Interviewer: The target is curlin from Parashewanella, possibly a single domain of it: MRKLLPLSLITALFMTTPNAVKAEDTFSEAQDIAISLPLESLLFSANRENLISLLQSGSHNNAHLLQIGSQNKMELEQSGDNNFSELMQIGNGNEVELSQLGDNNHGSIIQVGQDNLIQIQQFGNSGFIINQVAENAVLSIEQY

The starting minibinder is: MSDKKPSAILIQIKLFNASKEEVEEQVKAIIKQAKEKDPNVVVKYKIEKDGDGYVAFIEIPVNPA

Backbone model:
């Protein structure tokens, strides 16, 4: 009779199961334009201590966030108008920090592997697409 | 076309800006940063005019030979 320790551990993992973090909560406190509804943010986080921190203010900001694996972290701030980001992490221990400040910023990141870090600040009318397939890689970009 | 992406490890970056100088500065900063991590890395890049702006394509290999 084996006993995986399972029930209480499974319950704990269940408490950390994927939560679709709806951008609406952040968006709805932004401003009167926020009534134009923020919903284009789609969030999914697997039950493995993945973390998403999302702050949106302004209008027509949109984020699609997906984490597959464990111990991945996303920190996203969108402040201004018409900022778009699409972030995907596949693997373990990966981290993305993205700040879209200003208007009309577009960012797309696919981060695959282990213990990678991407840090990006966009200050308006800028765009990037990044495909990082690596281990222990660090990339930092500022776009003016 | 089928994705024949090998299991090779690399970073691919595409940057957009209206200013050529800004794109050039961003590429330069990325190369500097890559060489701080690995002084022997060979970063491939290309800058092209795209409409009223500029696009840079950058590839950084991350698999140590």
């Amino acid at each position: 009779m084996r006993k995986l320790l399972p029930l209480s551990l499974i319950t704990a993992l269940f408490m950390t199961t994927p939560n679709a973090v709806k951008a609406e909560d952040t968006f709805s406190e932004a401003q009167d334009i926020a009534i134009s509804l923020p919903l284009e943010s789609l969030l999914f986080s697997a039950n493995r201590e993945n973390l998403i921190s999302l702050l949106q203010s302004g209008s027509h900001n949109n984020a699609h966030l997906l984490q597959i694996g464990s111990q991945n972290k996303m920190e996203l701030e969108q402040s201004g108008d018409n900022n778009f980001s699409e972030l995907m992490q596949i693997g373990n221990g990966n981290e993305v920090e993205l700040s879209q400040l200003g208007d009309n910023n577009h960012g797309s990141i696919i981060q695959v592997g282990q213990d990678n870090l991407i840090q990006i600040q966009q200050f308006g009318n800028s765009g990037f697409i990044i495909n990082q397939v690596a281990e222990n890689a660090v990339l930092s970009i500022e776009q003016y | 076309m089928s994705d024949k992406k090998p299991s090779a490890i690399l970073i691919q970056i595409k940057l957009f800006n209206a200013s050529k100088e800004e794109v050039e500065e961003q590429v330069k900063a990325i190369i500097k940063q890559a060489k701080e991590k690995d002084p022997n890395v060979v970063v491939k890049y290309k800058i092209e005019k795209d409409g009223d702006g500029y696009v840079a394509f950058i590839e950084i290999p991350v698999n140590p030979a």

Designer: No experimental data stand behind these structures or outcomes; all are predictions.

Interviewer: Should L15F/Q26R be considered a gain-of-binding variant?

Designer: No, it is predicted to lose binding. Binder position 15 lies in the first strand and 26 in the first helix. Neither the start nor this variant docks convincingly, so contacts cannot explain the loss.

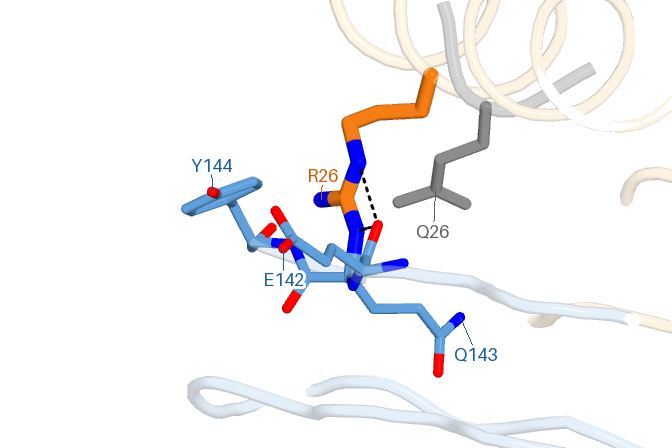
Q26R near target E142, Q143 and Y144, with the old side chain gray, the new one orange and target residues blue. These views use one predicted model apiece and draw its polar contacts as dashes; a bond that most other predictions lack is treated as absent in the text.

Interviewer: Does I13L strengthen binding?

Designer: No, predicted binding gets weaker. This shifts a side-chain branch in the first strand, but without a reliable pose for either version, the cause is unclear.

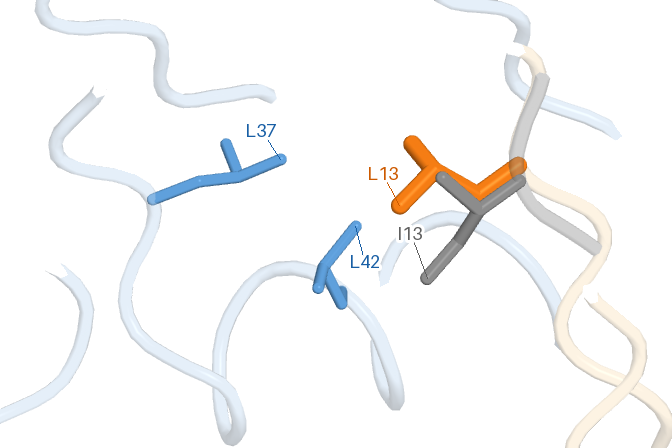
I13L near target L37 and L42, with the old binder overlaid on the new pose.

Interviewer: Is L10E affinity-enhancing, affinity-reducing or affinity-neutral?

Designer: Affinity-neutral, as modelled. The first-strand glutamate grazes target N131 and V133, where leucine had no dependable placement, but that brings no advantage. We keep the start.

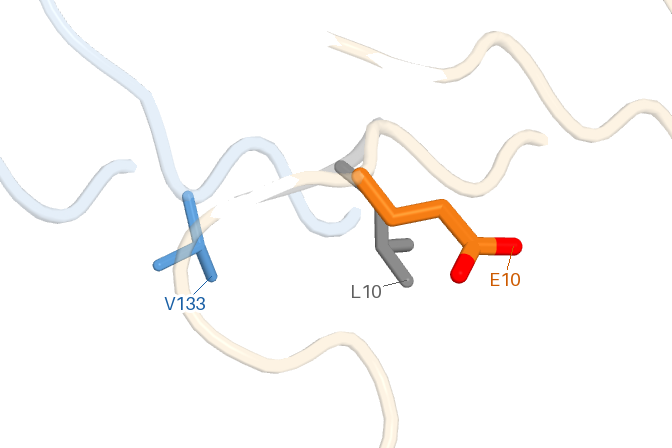
L10E beside target V133.

Interviewer: Is Q12Y/F16T a gain-of-binding variant?

Designer: No, it is expected to lose binding. The first strand gains a ring at 12 and loses one at 16. Docking stays uncertain, and I cannot separate their effects.

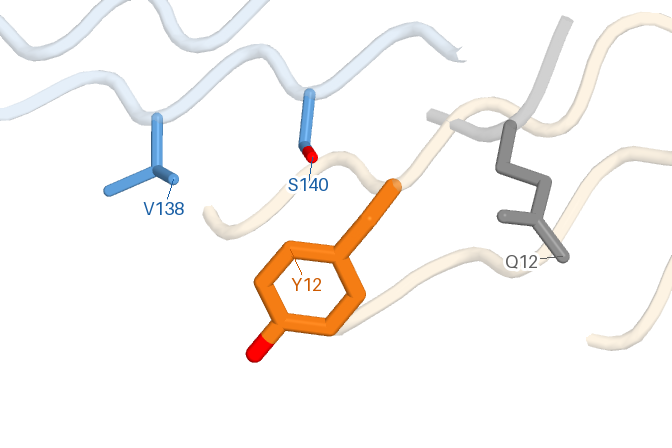
Q12Y near target V138 and S140, with the old binder overlaid on the new pose.

Interviewer: Does L10G strengthen binding?

Designer: Yes, it strengthens predicted binding. The binder now has a defined pose, with G10 forming a backbone hydrogen bond to target V133 as the first strand pairs with a target strand. Leucine and glutamate have the same backbone groups, so glycine's small size or flexibility probably allows the approach. This becomes the best design so far.

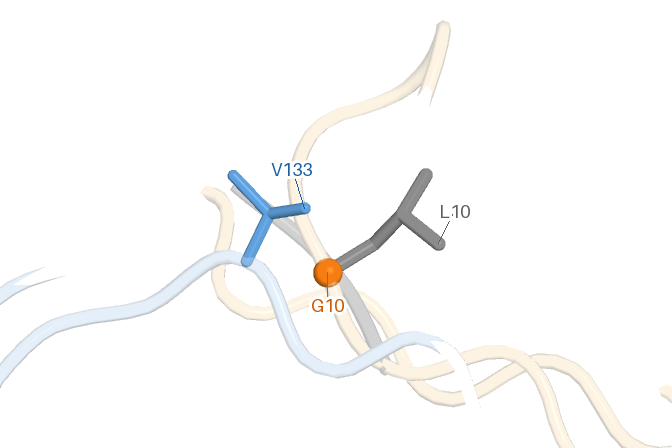
L10G beside target V133.

Interviewer: How would you categorise Q26E?

Designer: Affinity-neutral in the prediction. On the binder's helix, Q26 rests against target Q143 and hydrogen-bonds to it. Glutamate loses the bond but keeps the packing, suggesting that fit matters more than that bond. We stay with L10G alone.

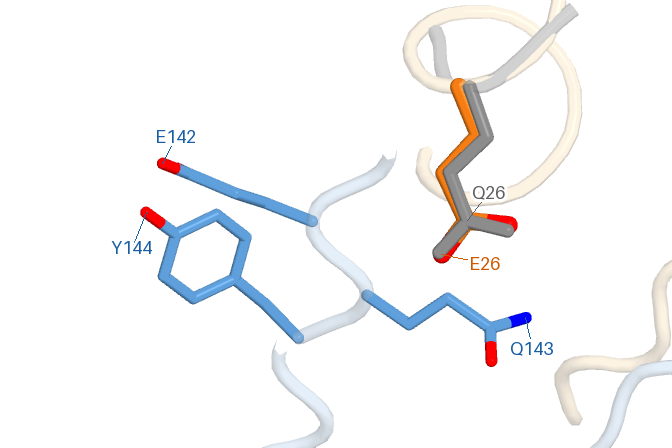
Q26E near target E142, Q143 and Y144.

Interviewer: Would you call Q12Y by itself a gain-of-binding variant?

Designer: No, computed binding is neutral. Both residues make a backbone hydrogen bond to target N131. Tyrosine also lies against N131, without evident benefit, so the backbone seems to do the work here. Q12 stays.

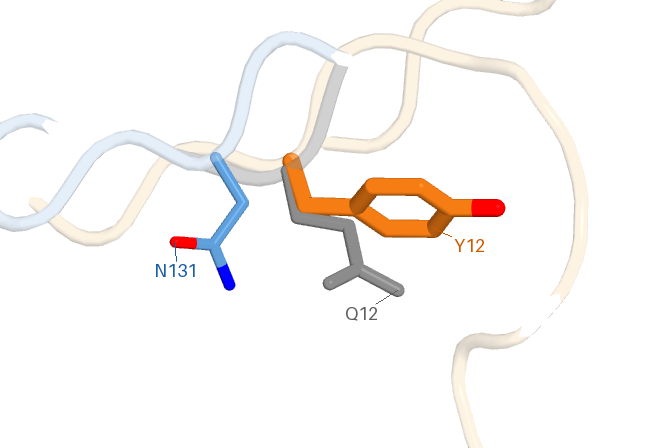
Q12Y beside target N131.

Interviewer: Does E22K strengthen binding?

Designer: No, predicted binding stays about the same. E22, in the helix, packs against target Y144, while lysine only brushes it, and binder Q26 loses its hydrogen bond to target Q143. The charge reversal is tolerated but not kept.

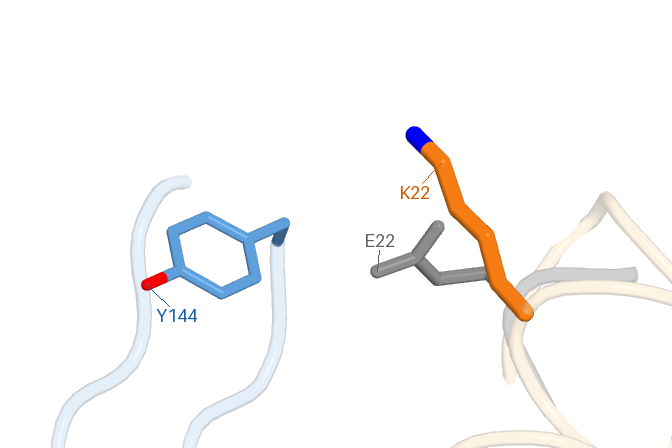
E22K beside target Y144.

Interviewer: Which category fits A8V/F16M?

Designer: Strongly affinity-reducing, by prediction. A8, in a binder loop, just reaches target V133, while F16 packs on target G127 and bonds to its backbone. The variant no longer docks reliably. Crowding at 8 or loss of the ring at 16 could be responsible.

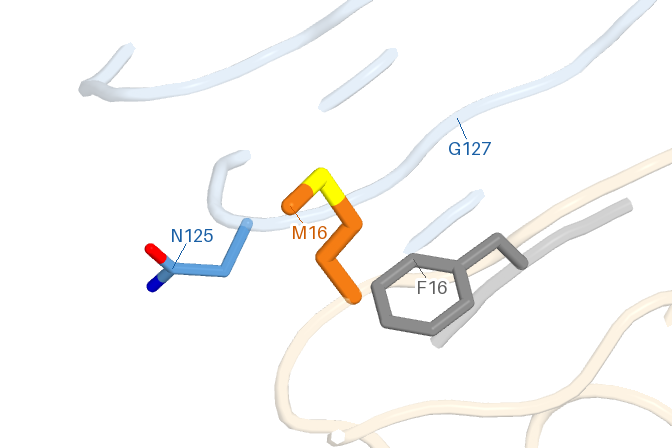
F16M near target N125 and G127, with the variant overlaid on the earlier pose.

Interviewer: Should L15E/Q26K count as a gain-of-binding variant?

Designer: No, it loses a great deal of predicted binding. L15 lightly touches target G127, F128, I141 and Q143, and Q26 packs against and bonds to Q143. With both replaced, the pose becomes uncertain. A charge near the oily F128 and I141 may be costly, but lysine could also be the cause.

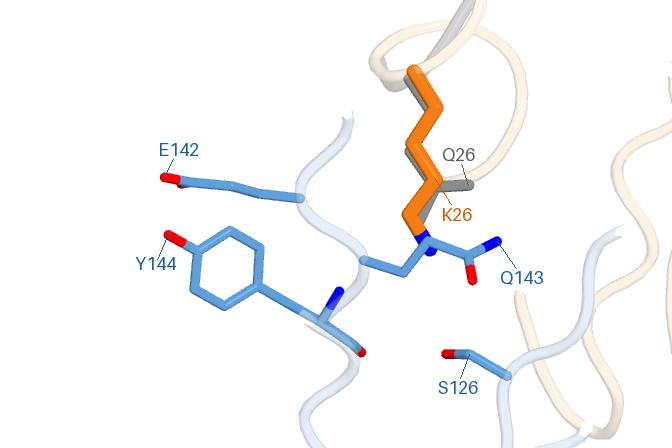
Q26K near target S126, E142, Q143 and Y144, with the variant overlaid on the earlier pose.

Interviewer: Does L15M/K37F strengthen binding?

Designer: No, modelled binding gets far weaker. Binder L15's light contacts and the helix residue K37's packing on target V138 give way to an uncertain pose. Both replacements are hydrophobic, so oiliness alone seems insufficient, though I cannot say which does the damage.

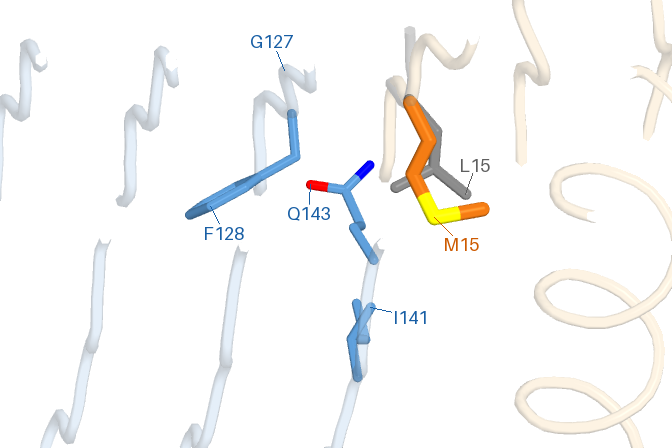
L15M near target G127, F128, I141 and Q143.

Interviewer: How do you categorise K14A?

Designer: As affinity-neutral in the model. Alanine keeps the strand's backbone hydrogen bond to target I129 but gives up lysine's packing there. Binder L15 gains packing on target I141, while binder N17, E22 and Q26 lose their respective bond to target S126, packing on Y144 and bond to Q143. These shifts may offset one another. K14 stays.

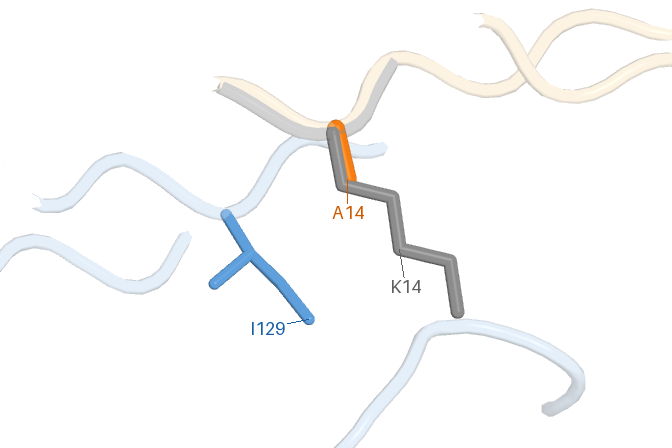
K14A beside target I129, with the old binder overlaid on the new pose.

Interviewer: Is F16L a gain-of-binding variant?

Designer: No, the predicted loss is large. F16 covers target G127 and bonds to its backbone, whereas the leucine variant finds no dependable pose. Glycine has no side chain, leaving a surface that a flat ring probably covers better than branched leucine.

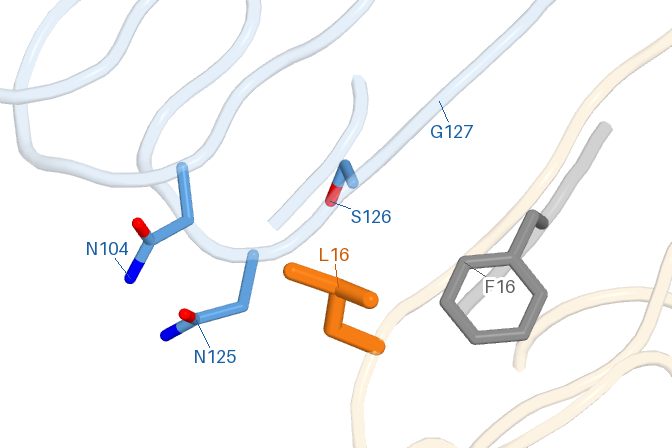
F16L near target N104, N125, S126 and G127, with the variant overlaid on the earlier pose.

Interviewer: Does F16W/V55M strengthen binding?

Designer: No, expected binding stays about the same. Tryptophan preserves the packing and backbone bond at target G127, and binder L15 gains packing on target I141. Position 55, in the binder's third strand, makes no consistent target contact with either residue. The best design so far still carries only L10G.

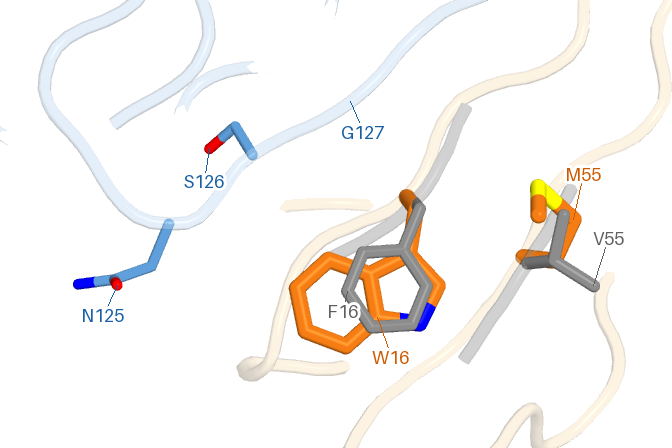
F16W/V55M, with target N125, S126 and G127 drawn.

Interviewer: Which category fits F16W alone?

Designer: Strongly affinity-enhancing, as predicted. The backbone bond to target G127 remains, and the packing extends from G127 to target H106, F128 and I129, plausibly because the double ring offers a broader face. V55M apparently cancels this gain in the previous round, despite having no steady contact of its own. L10G/F16W is now the best design so far.

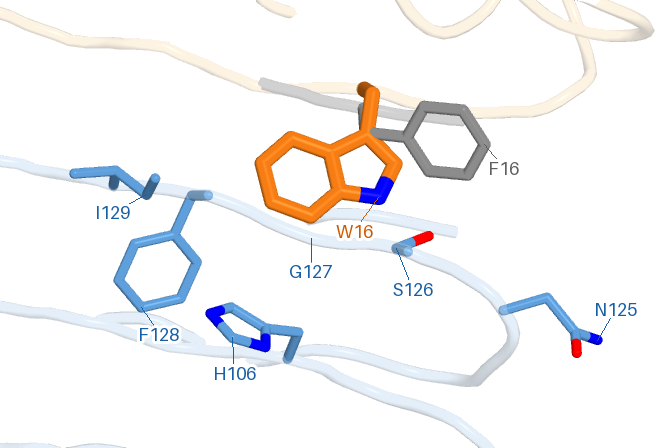
F16W among target H106, N125, S126, G127, F128 and I129.

Interviewer: Should Q26V be considered a gain-of-binding variant?

Designer: No, computed binding drops sharply. Glutamine's packing and hydrogen bond with target Q143 go, along with any reliable pose. Since glutamate manages without that bond, valine's shorter reach or its poor fit in helices is the likelier cause.

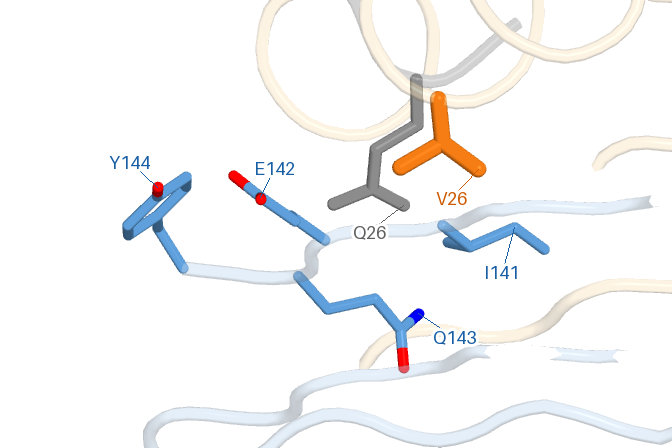
Q26V near target I141, E142, Q143 and Y144, with the variant overlaid on the earlier pose.

Interviewer: Does K14Q/Q26E strengthen binding?

Designer: Yes, it strengthens predicted binding. Q14 keeps lysine's backbone bond and packing with target I129, and E26 still rests on target Q143, without the hydrogen bond. Binder E22 gains a bond to the backbone of target Y144. Binder L15 trades packing on target F128 for I141, and W16 loses its packing on target H106 and F128.

The interface may simply seat better overall. Q26E is neutral on an earlier design and K14Q is never tried alone, so neither gets sole credit. Both join the best design so far.

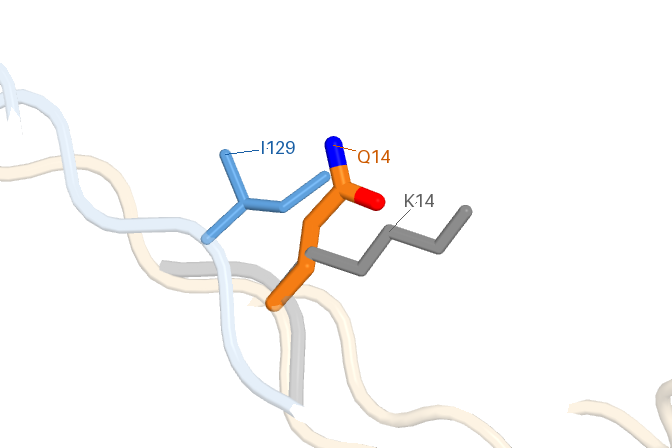
K14Q beside target I129.

Interviewer: How would you categorise W16Q/V62W?

Designer: Strongly affinity-reducing in the prediction. W16 bonds to the backbone of target G127, and V62, in a binder loop, packs against target A134. The variant has no trustworthy pose. Losing the ring fits the F16L result, but a bulky tryptophan at 62 may contribute too.

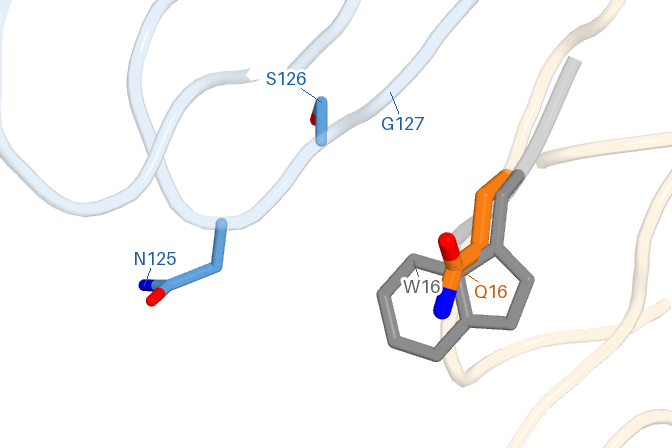
W16Q near target N125, S126 and G127, with the variant overlaid on the earlier pose.

Interviewer: Which design is best overall?

Designer: L10G/K14Q/F16W/Q26E, which has a confidently modelled interface and far better predicted binding than the start: MSDKKPSAIGIQIQLWNASKEEVEEEVKAIIKQAKEKDPNVVVKYKIEKDGDGYVAFIEIPVNPA

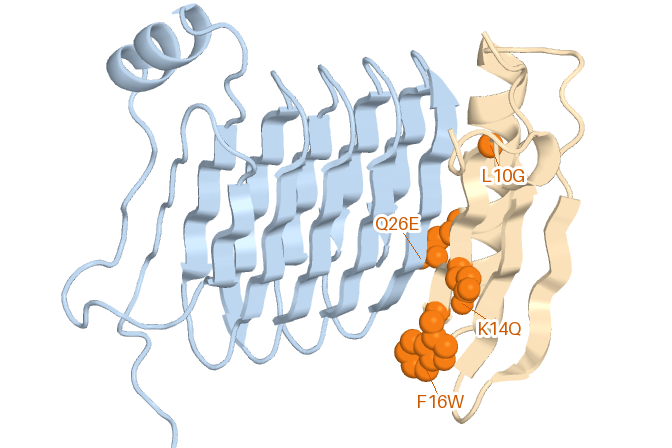
The final complex, with the target pale blue, the binder pale orange and side chains that differ from the start as orange spheres.

Interviewer: What does this target want from a binder?

Designer: The predictions favor strand pairing, with binder positions 10, 12, 14 and 16 bonding to the backbones of target V133, N131, I129 and G127. They favor glycine at 10 and an aromatic ring at 16, preferably tryptophan, while 12 and 14 are more forgiving. Between them, binder I11 packs on target Q132, and the hydrophobic I13 and L15 meet target I130, L139 and I141.

The helix supplies a second row of contacts: binder E22 with target Y144, E26 with Q143, I30 with I141, and Q33 with L139 and S140. Position 26 appears to suit glutamine or glutamate. At the ends, binder N17 bonds to target S126 and Y144, and binder V62 rests on target A134.

The predictions argue against leucine at 16, valine at 26, and V55M alongside W16. Replacing L15 or putting a positive charge at 26 also looks risky, though that evidence comes only from paired mutations.